How can a small protein grip a surface where greasy and charged side chains lie side by side? Leucines and isoleucines reward being covered, but the acids and arginines among them cost energy to bury without a partner. That is the problem posed by this largely helical site on a bacterial PIN domain-containing protein.

The target sequence: MSAIRAVLDTNIVVASQRSESPTSPNREVIKRWEAGEFVLLYSDDVLLEYIEKLIETGVGDAIVRQLISSVLGAGERVMIAFFHLRRYPSDADDIAFVLCALNGEATHLVTYDGGFSEVARDCAFTICAPLVFLTALRAHGRD

The starting binder, a 65-residue minibinder: MSSRDYWKFAAEFFEMLTSSEDMLLFAKLLREFDRNATSFSEEEFIDFFRENLGGDLIRLFRRRR

A model of the two together, with the target as the first chain:
Amino acid sequence: MSAIRAVLDTNIVVASQRSESPTSPNREVIKRWEAGEFVLLYSDDVLLEYIEKLIETGVGDAIVRQLISSVLGAGERVMIAFFHLRRYPSDADDIAFVLCALNGEATHLVTYDGGFSEVARDCAFTICAPLVFLTALRAHGRD
Amino acid sequence: MSSRDYWKFAAEFFEMLTSSEDMLLFAKLLREFDRNATSFSEEEFIDFFRENLGGDLIRLFRRRR
Repeated sequence: MSAIRAVLDTNIVVASQRSESPTSPNREVIKRWEAGEFVLLYSDDVLLEYIEKLIETGVGDAIVRQLISSVLGAGERVMIAFFHLRRYPSDADDIAFVLCALNGEATHLVTYDGGFSEVARDCAFTICAPLVFLTALRAHGRD
Repeated sequence: MSSRDYWKFAAEFFEMLTSSEDMLLFAKLLREFDRNATSFSEEEFIDFFRENLGGDLIRLFRRRR
């Protein structure tokens, strides 16, 4: 089976670091990434967004440093070669994530945001919430 | 692709940053470095970041070698 290659929306990453819940889907996505279950794709703009939002939420410098160092070391950096979209997400802040997914040949863009529905029509990757993504990871791992 | 292997140094460099301000500056410089660079060497990466983050951090980065 082909590897699962995913772009994670910022609020999944932020929620994963702020949550104290042992059952948080956001935390489980990050733990499964750390366990090597999928390839995390990022671009420089996506990385900057993660850093900005983690700092804004006050999770602490040690957490930001540890997470971002892991992304830089174990994630797959995507170079943005095409900047033009056939359809744009309804929220302009989401453009960086769609470009990362397209240029990185993602299988999934993981987000809670329904504003990606117009983009989904034109894309080869699946746009889904974390619970749906976790189901995909579990099905992939049964092989 | 060996010319692109220096990216692993970015993770090690980021681990040496101690403040939110430096982490934000690093991310912004990373984007500017990629936009402005036509080729990448470890020396060019270090020199670009030295000019923008300060010599003390870059000196620590080089000493790990």

All structures and outcomes here are computed, and none has been measured. Each trial mutates the working design, meaning the best so far, and is compared with it. Mutations are always in the binder, which at the outset the model cannot place on the target with confidence.

Is predicted binding lower or higher after Met23Pro/Leu24Phe/Asp34Asn? Lower. Proline and a bulky ring enter the binder's second helix, and a loop loses a negative charge. Proline tends to disrupt helices, but neither design docks reliably, so the cause is unclear.

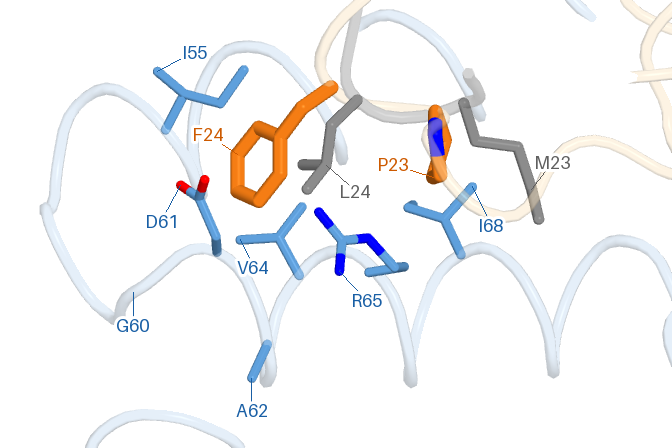
Leu24Phe and Met23Pro near target Ile55, Asp61 and Arg65, with the old binder laid onto the new pose, old side chains gray, new ones orange and target residues blue. These views use one predicted model apiece and draw its polar contacts as dashes; the text goes by what most predictions agree on, which may be fewer bonds.

Might the Arg4Met variant be expected to bind more poorly? No; binding should be similar. Trading a positive charge for a hydrophobic chain early in the first helix leaves the placement just as uncertain.

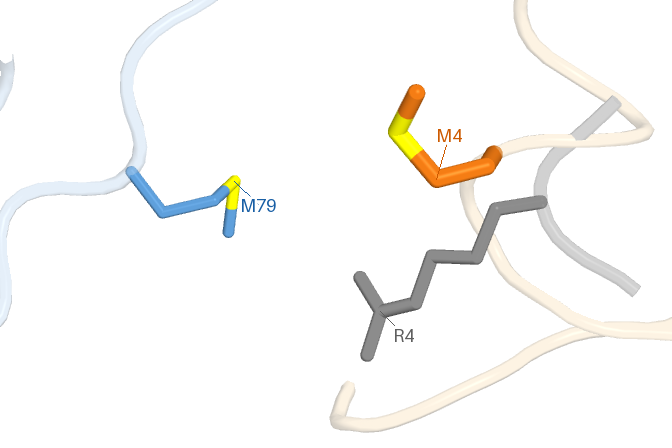
Arg4Met with target Met79.

Does Asp34Tyr make this a weaker binder? No, predicted binding is about unchanged. An aromatic ring replaces the loop's acid, and still no dependable interface appears.

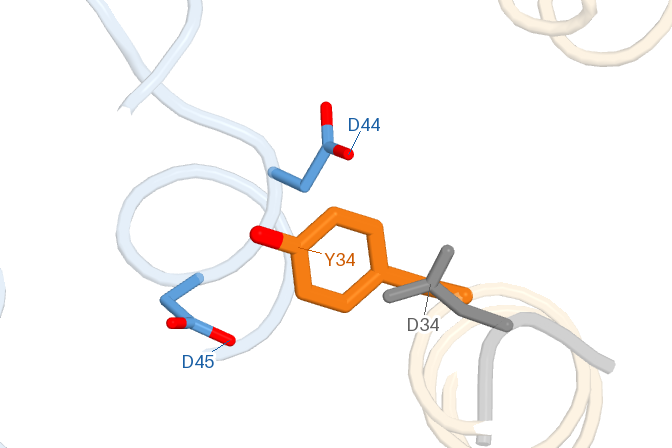
Asp34Tyr with target Asp44 and Asp45, the old binder laid onto the new pose.

Is Glu15Arg/Leu24Met/Arg31Met predicted to bind more tightly or more loosely than the working design? More loosely. The first helix undergoes a charge reversal and the second gains two methionines. With neither design settled on the target, contacts cannot explain the drop.

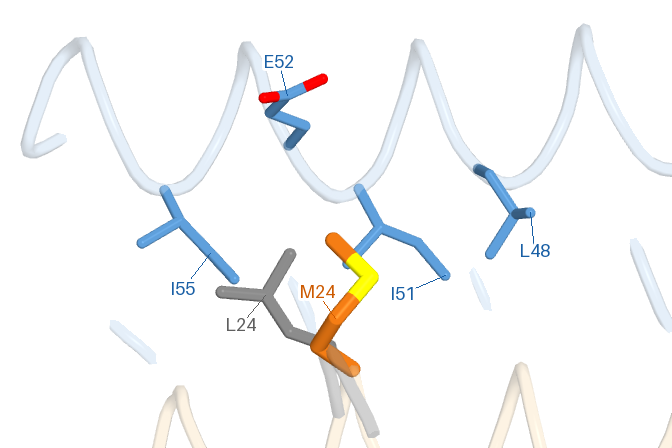
Leu24Met with target Leu48, Ile51, Glu52 and Ile55.

Is computed binding lower or higher after Phe14Leu/Met23Arg/Asp34Met? Lower. The first helix loses a ring, the second gains a charge and the loop turns greasier. The pose stays uncertain, and no single mutation can be blamed.

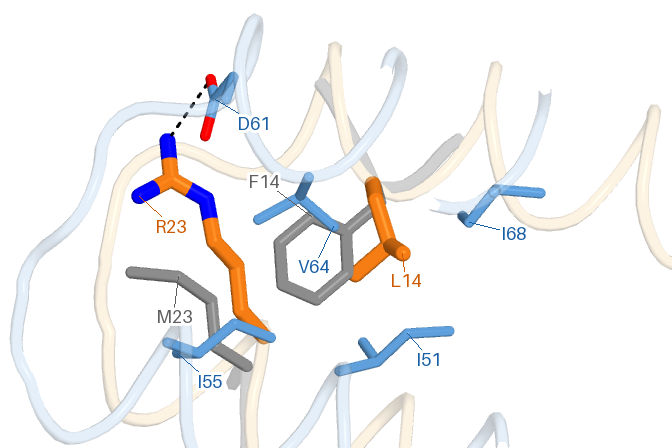
Phe14Leu and Met23Arg with target Ile51, Asp61 and Ile68, the old binder laid onto the new pose.

Might the Asp34Gln variant be expected to bind more poorly? No; it should bind better, and it becomes the working design. The binder now takes a definite position, with its Gln34 against target Asp44 and Met79. Removing an acid beside Asp44 plausibly relieves repulsion. Tyrosine removed that charge without benefit, however, so glutamine's flexible, polar chain may matter too.

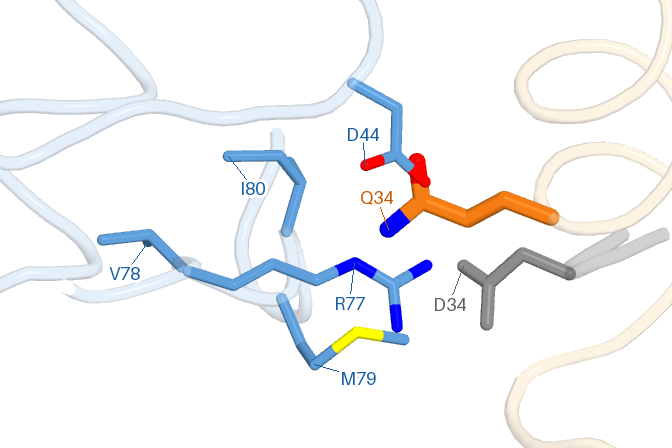
Asp34Gln with target Asp44, Arg77 and Met79.

Does Phe26Tyr make this a weaker binder? Yes, the prediction is weaker. In the second helix, binder Phe26 rests against target Leu72, whereas the tyrosine variant has no reliable placement. The added hydroxyl is probably unwelcome in these nonpolar surroundings.

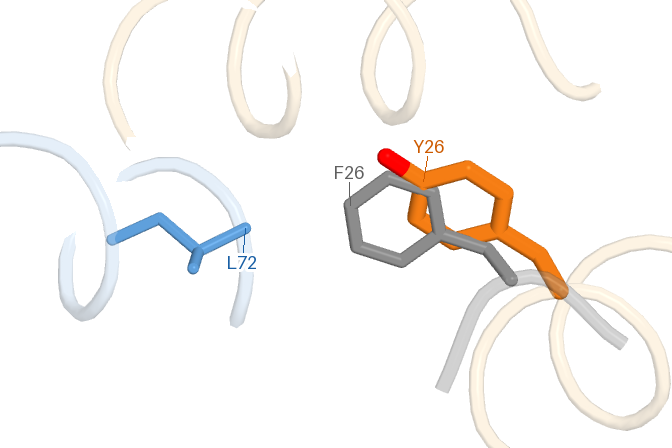
Phe26Tyr with target Leu72.

Would Ala27Gly be expected to bind more tightly or more loosely? Neither; it should bind about as well. Binder Ala27, in the second helix, meets target Leu48, while glycine only grazes Leu48 and Ile51. The methyl group seems dispensable, and the working design keeps alanine.

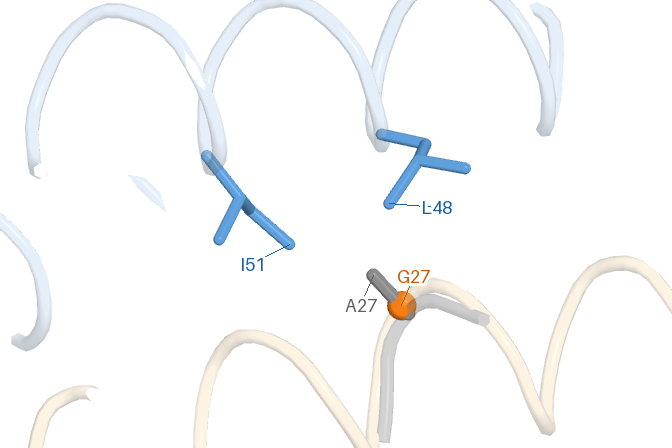
Ala27Gly with target Leu48 and Ile51.

Is predicted binding lower or higher after Phe14Ser/Ser20Leu/Lys28Trp? Much lower. In the working design, Phe14 reaches from the first helix to nestle among target Ile51, Arg65, Ile68 and Leu72. On the second helix, Ser20 touches target Ile55 and hydrogen-bonds to Asp61, while Lys28 lies against target Leu48. Disturbing all three leaves no trustworthy pose, and their shares of the loss cannot be separated.

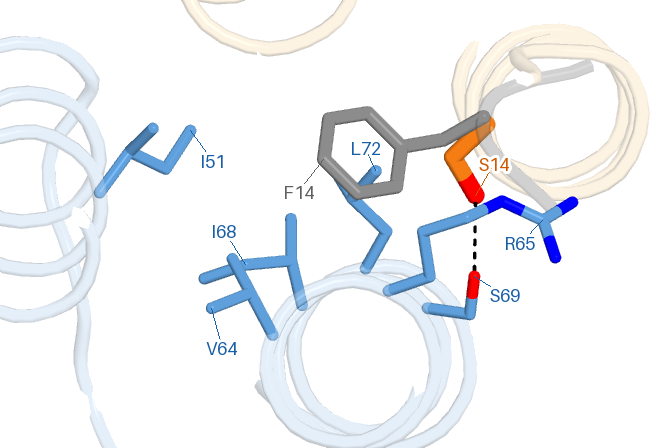
Phe14Ser with target Ile51, Arg65, Ile68 and Leu72.

Might the Phe14Gln variant be expected to bind more poorly? Yes, far poorer binding is expected. Changing this residue alone is enough to unsettle the complex. A polar amide presumably cannot replace a flat, greasy ring among the target's Ile51, Ile68 and Leu72.

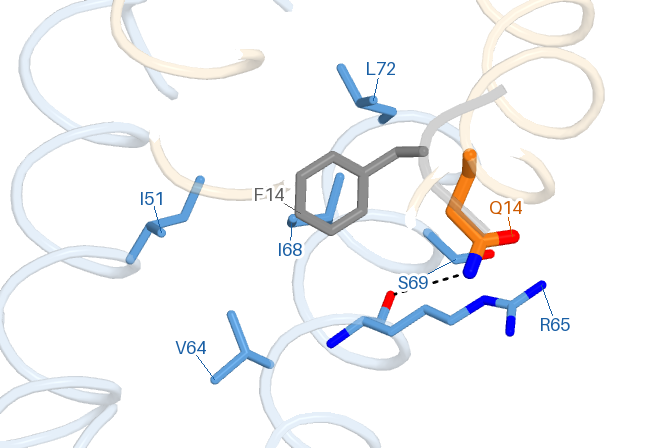
Phe14Gln with target Ile51, Arg65, Ile68 and Leu72.

Does Thr18Tyr make this a weaker binder? Yes, weaker in the model. Thr18, in the loop after the binder's first helix, only brushes target Asp61 and Arg65, yet with tyrosine the docking becomes uncertain. Such light contacts explain little, though the ring may be too large for this turn.

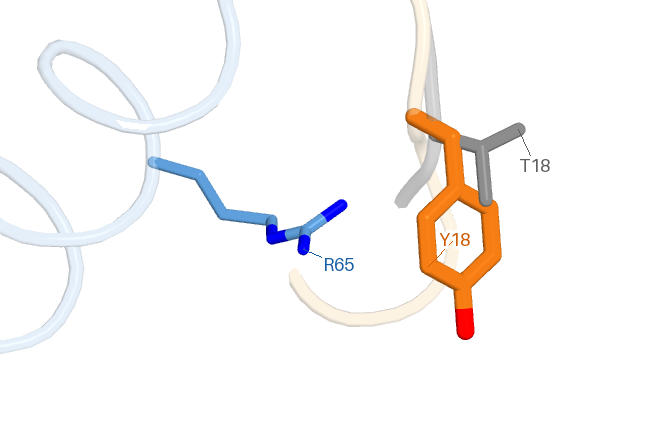
Thr18Tyr with target Arg65.

Is Ala11Ile/Leu17Asp/Thr18Trp predicted to bind more tightly or more loosely? More loosely. Ala11, in the binder's first helix, sits against target Leu72, and the backbone of loop residue Leu17 hydrogen-bonds to target Arg65. The variant has no settled position. Added bulk at 11 or 18 could crowd the interface, or aspartate could reshape the loop.

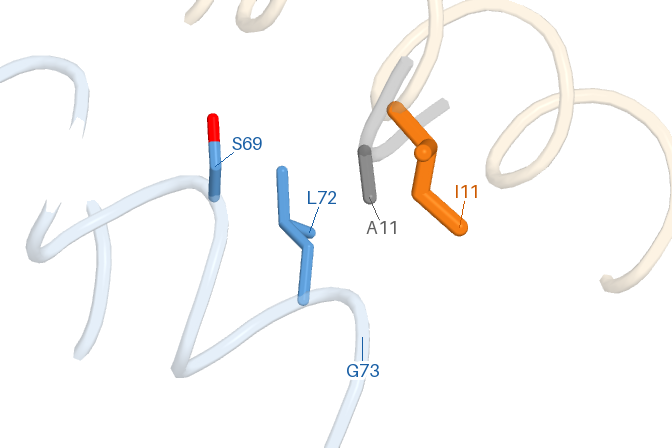
Ala11Ile with target Ser69, Leu72 and Gly73.

Is computed binding lower or higher after Ala11Ile/Phe14Ile/Phe40Leu? Lower. Binder Ala11 and Phe14 both touch target Leu72, while Phe40 lies in a loop with no lasting target contact. The model again cannot place the variant. The branched isoleucines keep the helix face greasy, which hints that shape matters too, although Phe40Leu could also affect the fold.

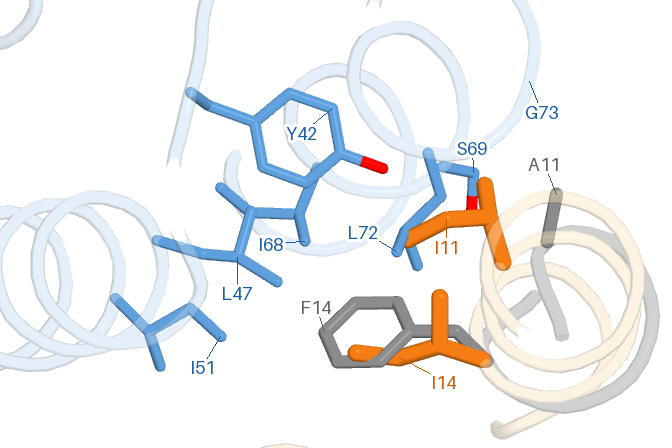
Phe14Ile and Ala11Ile with target Ile51, Ile68 and Leu72, the variant laid onto the earlier design's pose.

Might the Ser20Trp/Lys28Glu/Gln34Val variant be expected to bind more poorly? Yes, much more poorly. It gives up the serine that bonds to target Asp61, the lysine beside Leu48 and the glutamine against Asp44 and Met79, and its placement is unreliable. Bringing another acid toward this acid-rich region may add to the harm.

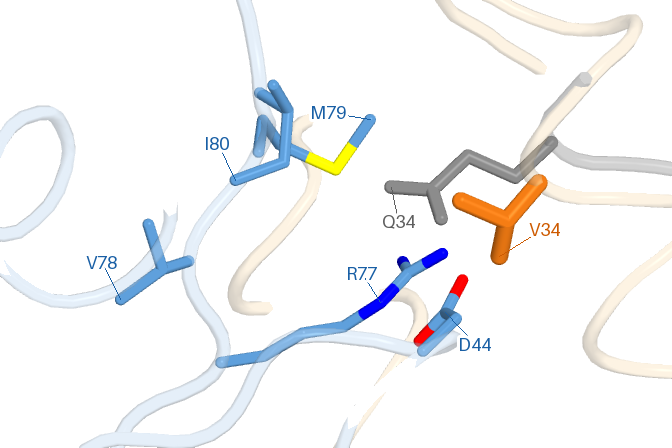
Gln34Val with target Asp44, Arg77 and Met79, the variant laid onto the earlier design's pose.

Does Trp7Tyr/Ser20Lys/Ala27Phe make this a weaker binder? Yes, it is predicted to be weaker. Trp7, in the binder's first helix, leans on target Leu72 and Arg77. Its ring shrinks while the small residues facing target Ile55 and Leu48 grow, and the defined pose is lost. Crowding is a possible cause, but no mutation is isolated.

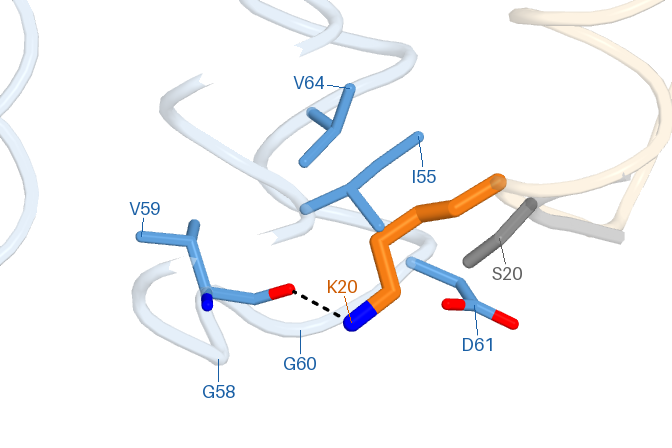
Ser20Lys with target Ile55, Asp61 and Val64.

Would Ser3Glu/Trp7Arg/Ala27Gly be expected to bind more tightly or more loosely? Much more tightly, and all three mutations enter the working design. Where tryptophan met target Leu72 and Arg77, binder Arg7 lies along Gly73 and hydrogen-bonds to the backbone of Gly75. An exposed backbone carbonyl is a natural partner for arginine. The first helix also gains contacts, with Tyr6 against target Arg77, Ala10 against Leu72 and Ala11 against Ser69, while binder Gln34 leaves target Met79.

Position 3, near the start of that helix, makes no consistent target contact before or after. Gly27 again only skims target Leu48 and Ile51, and it made little difference alone. Arg7 is therefore a tempting explanation, but its effect is never separated from the others.

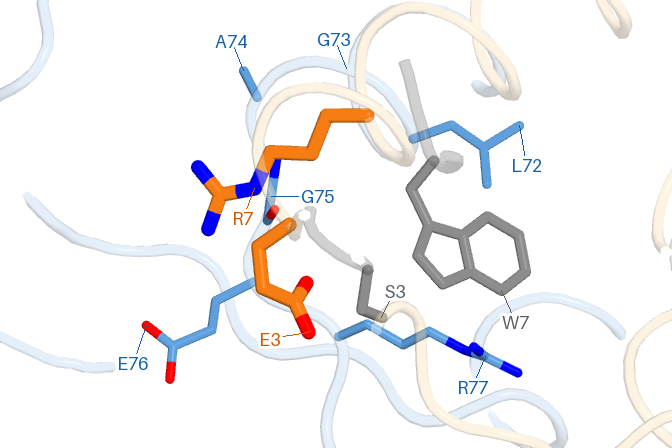
Trp7Arg and Ser3Glu with target Leu72, Gly73, Gly75 and Arg77.

Is predicted binding lower or higher after Phe14Tyr? Much lower. Tyrosine keeps phenylalanine's contacts with target Ile51, Arg65, Ile68 and Leu72 and adds Ser69. Binder Gln34 returns to target Asp44 and Met79, but binder Arg35 loses its backbone hydrogen bond to target Arg77. These shifts hardly explain so large a drop. As with glutamine here, burying a polar group in a greasy pocket may be the cost.

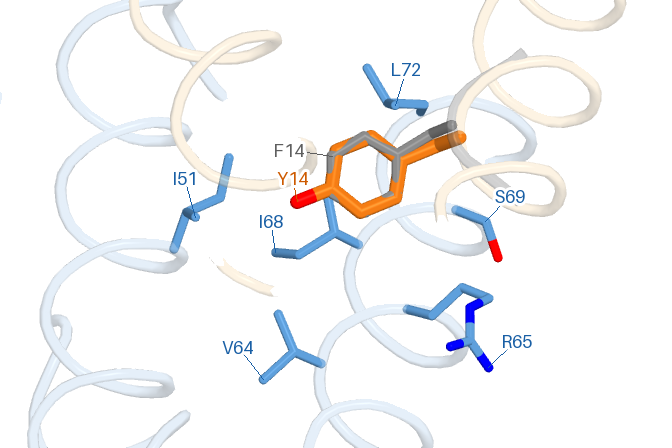
Phe14Tyr with target Ile51, Ile68, Ser69 and Leu72.

The best design overall carries Ser3Glu/Trp7Arg/Ala27Gly/Asp34Gln. It is predicted to bind far better than the start, with a confidently modelled interface.

Its sequence: MSERDYRKFAAEFFEMLTSSEDMLLFGKLLREFQRNATSFSEEEFIDFFRENLGGDLIRLFRRRR

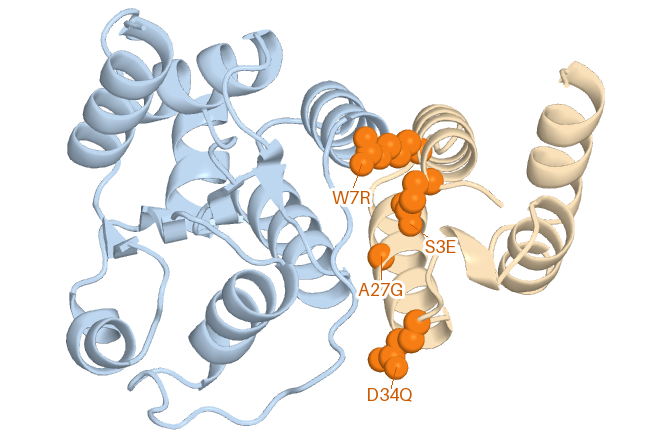
The final complex, with the target pale blue, the binder pale orange and the side chains that differ from the start as orange spheres.

What does this target want from a binder? The predictions favor nonpolar cover for its Ile51, Ile68 and Leu72, centered on binder Phe14. Binder Phe26 and the small Ala10 and Ala11 gather around Leu72. Along the binder's second helix, Ser20 meets target Ile55, Met23 spans Asp61, Val64 and Arg65, Leu24 meets Glu52, Lys28 meets Leu48 and Leu30 meets Asp44.

Around that core, the favored design offers polar partners. Binder Arg7 bonds to the backbone of target Gly75, Tyr6 bonds to Tyr42, and Arg31 forms a salt bridge with Asp45. Backbone hydrogen bonds link binder Leu17 to target Arg65 and binder Arg35 to target Arg77. Glutamine is preferred to aspartate at 34, although it keeps no steady contact in the best design, where binder Asn36 touches target Met79.

The predictions argue most clearly against polar groups at binder position 14, a hydroxyl on the ring at 26 and tyrosine at 18. Larger side chains at 11, 20 and 27 also look risky, though that evidence comes only from combined mutations.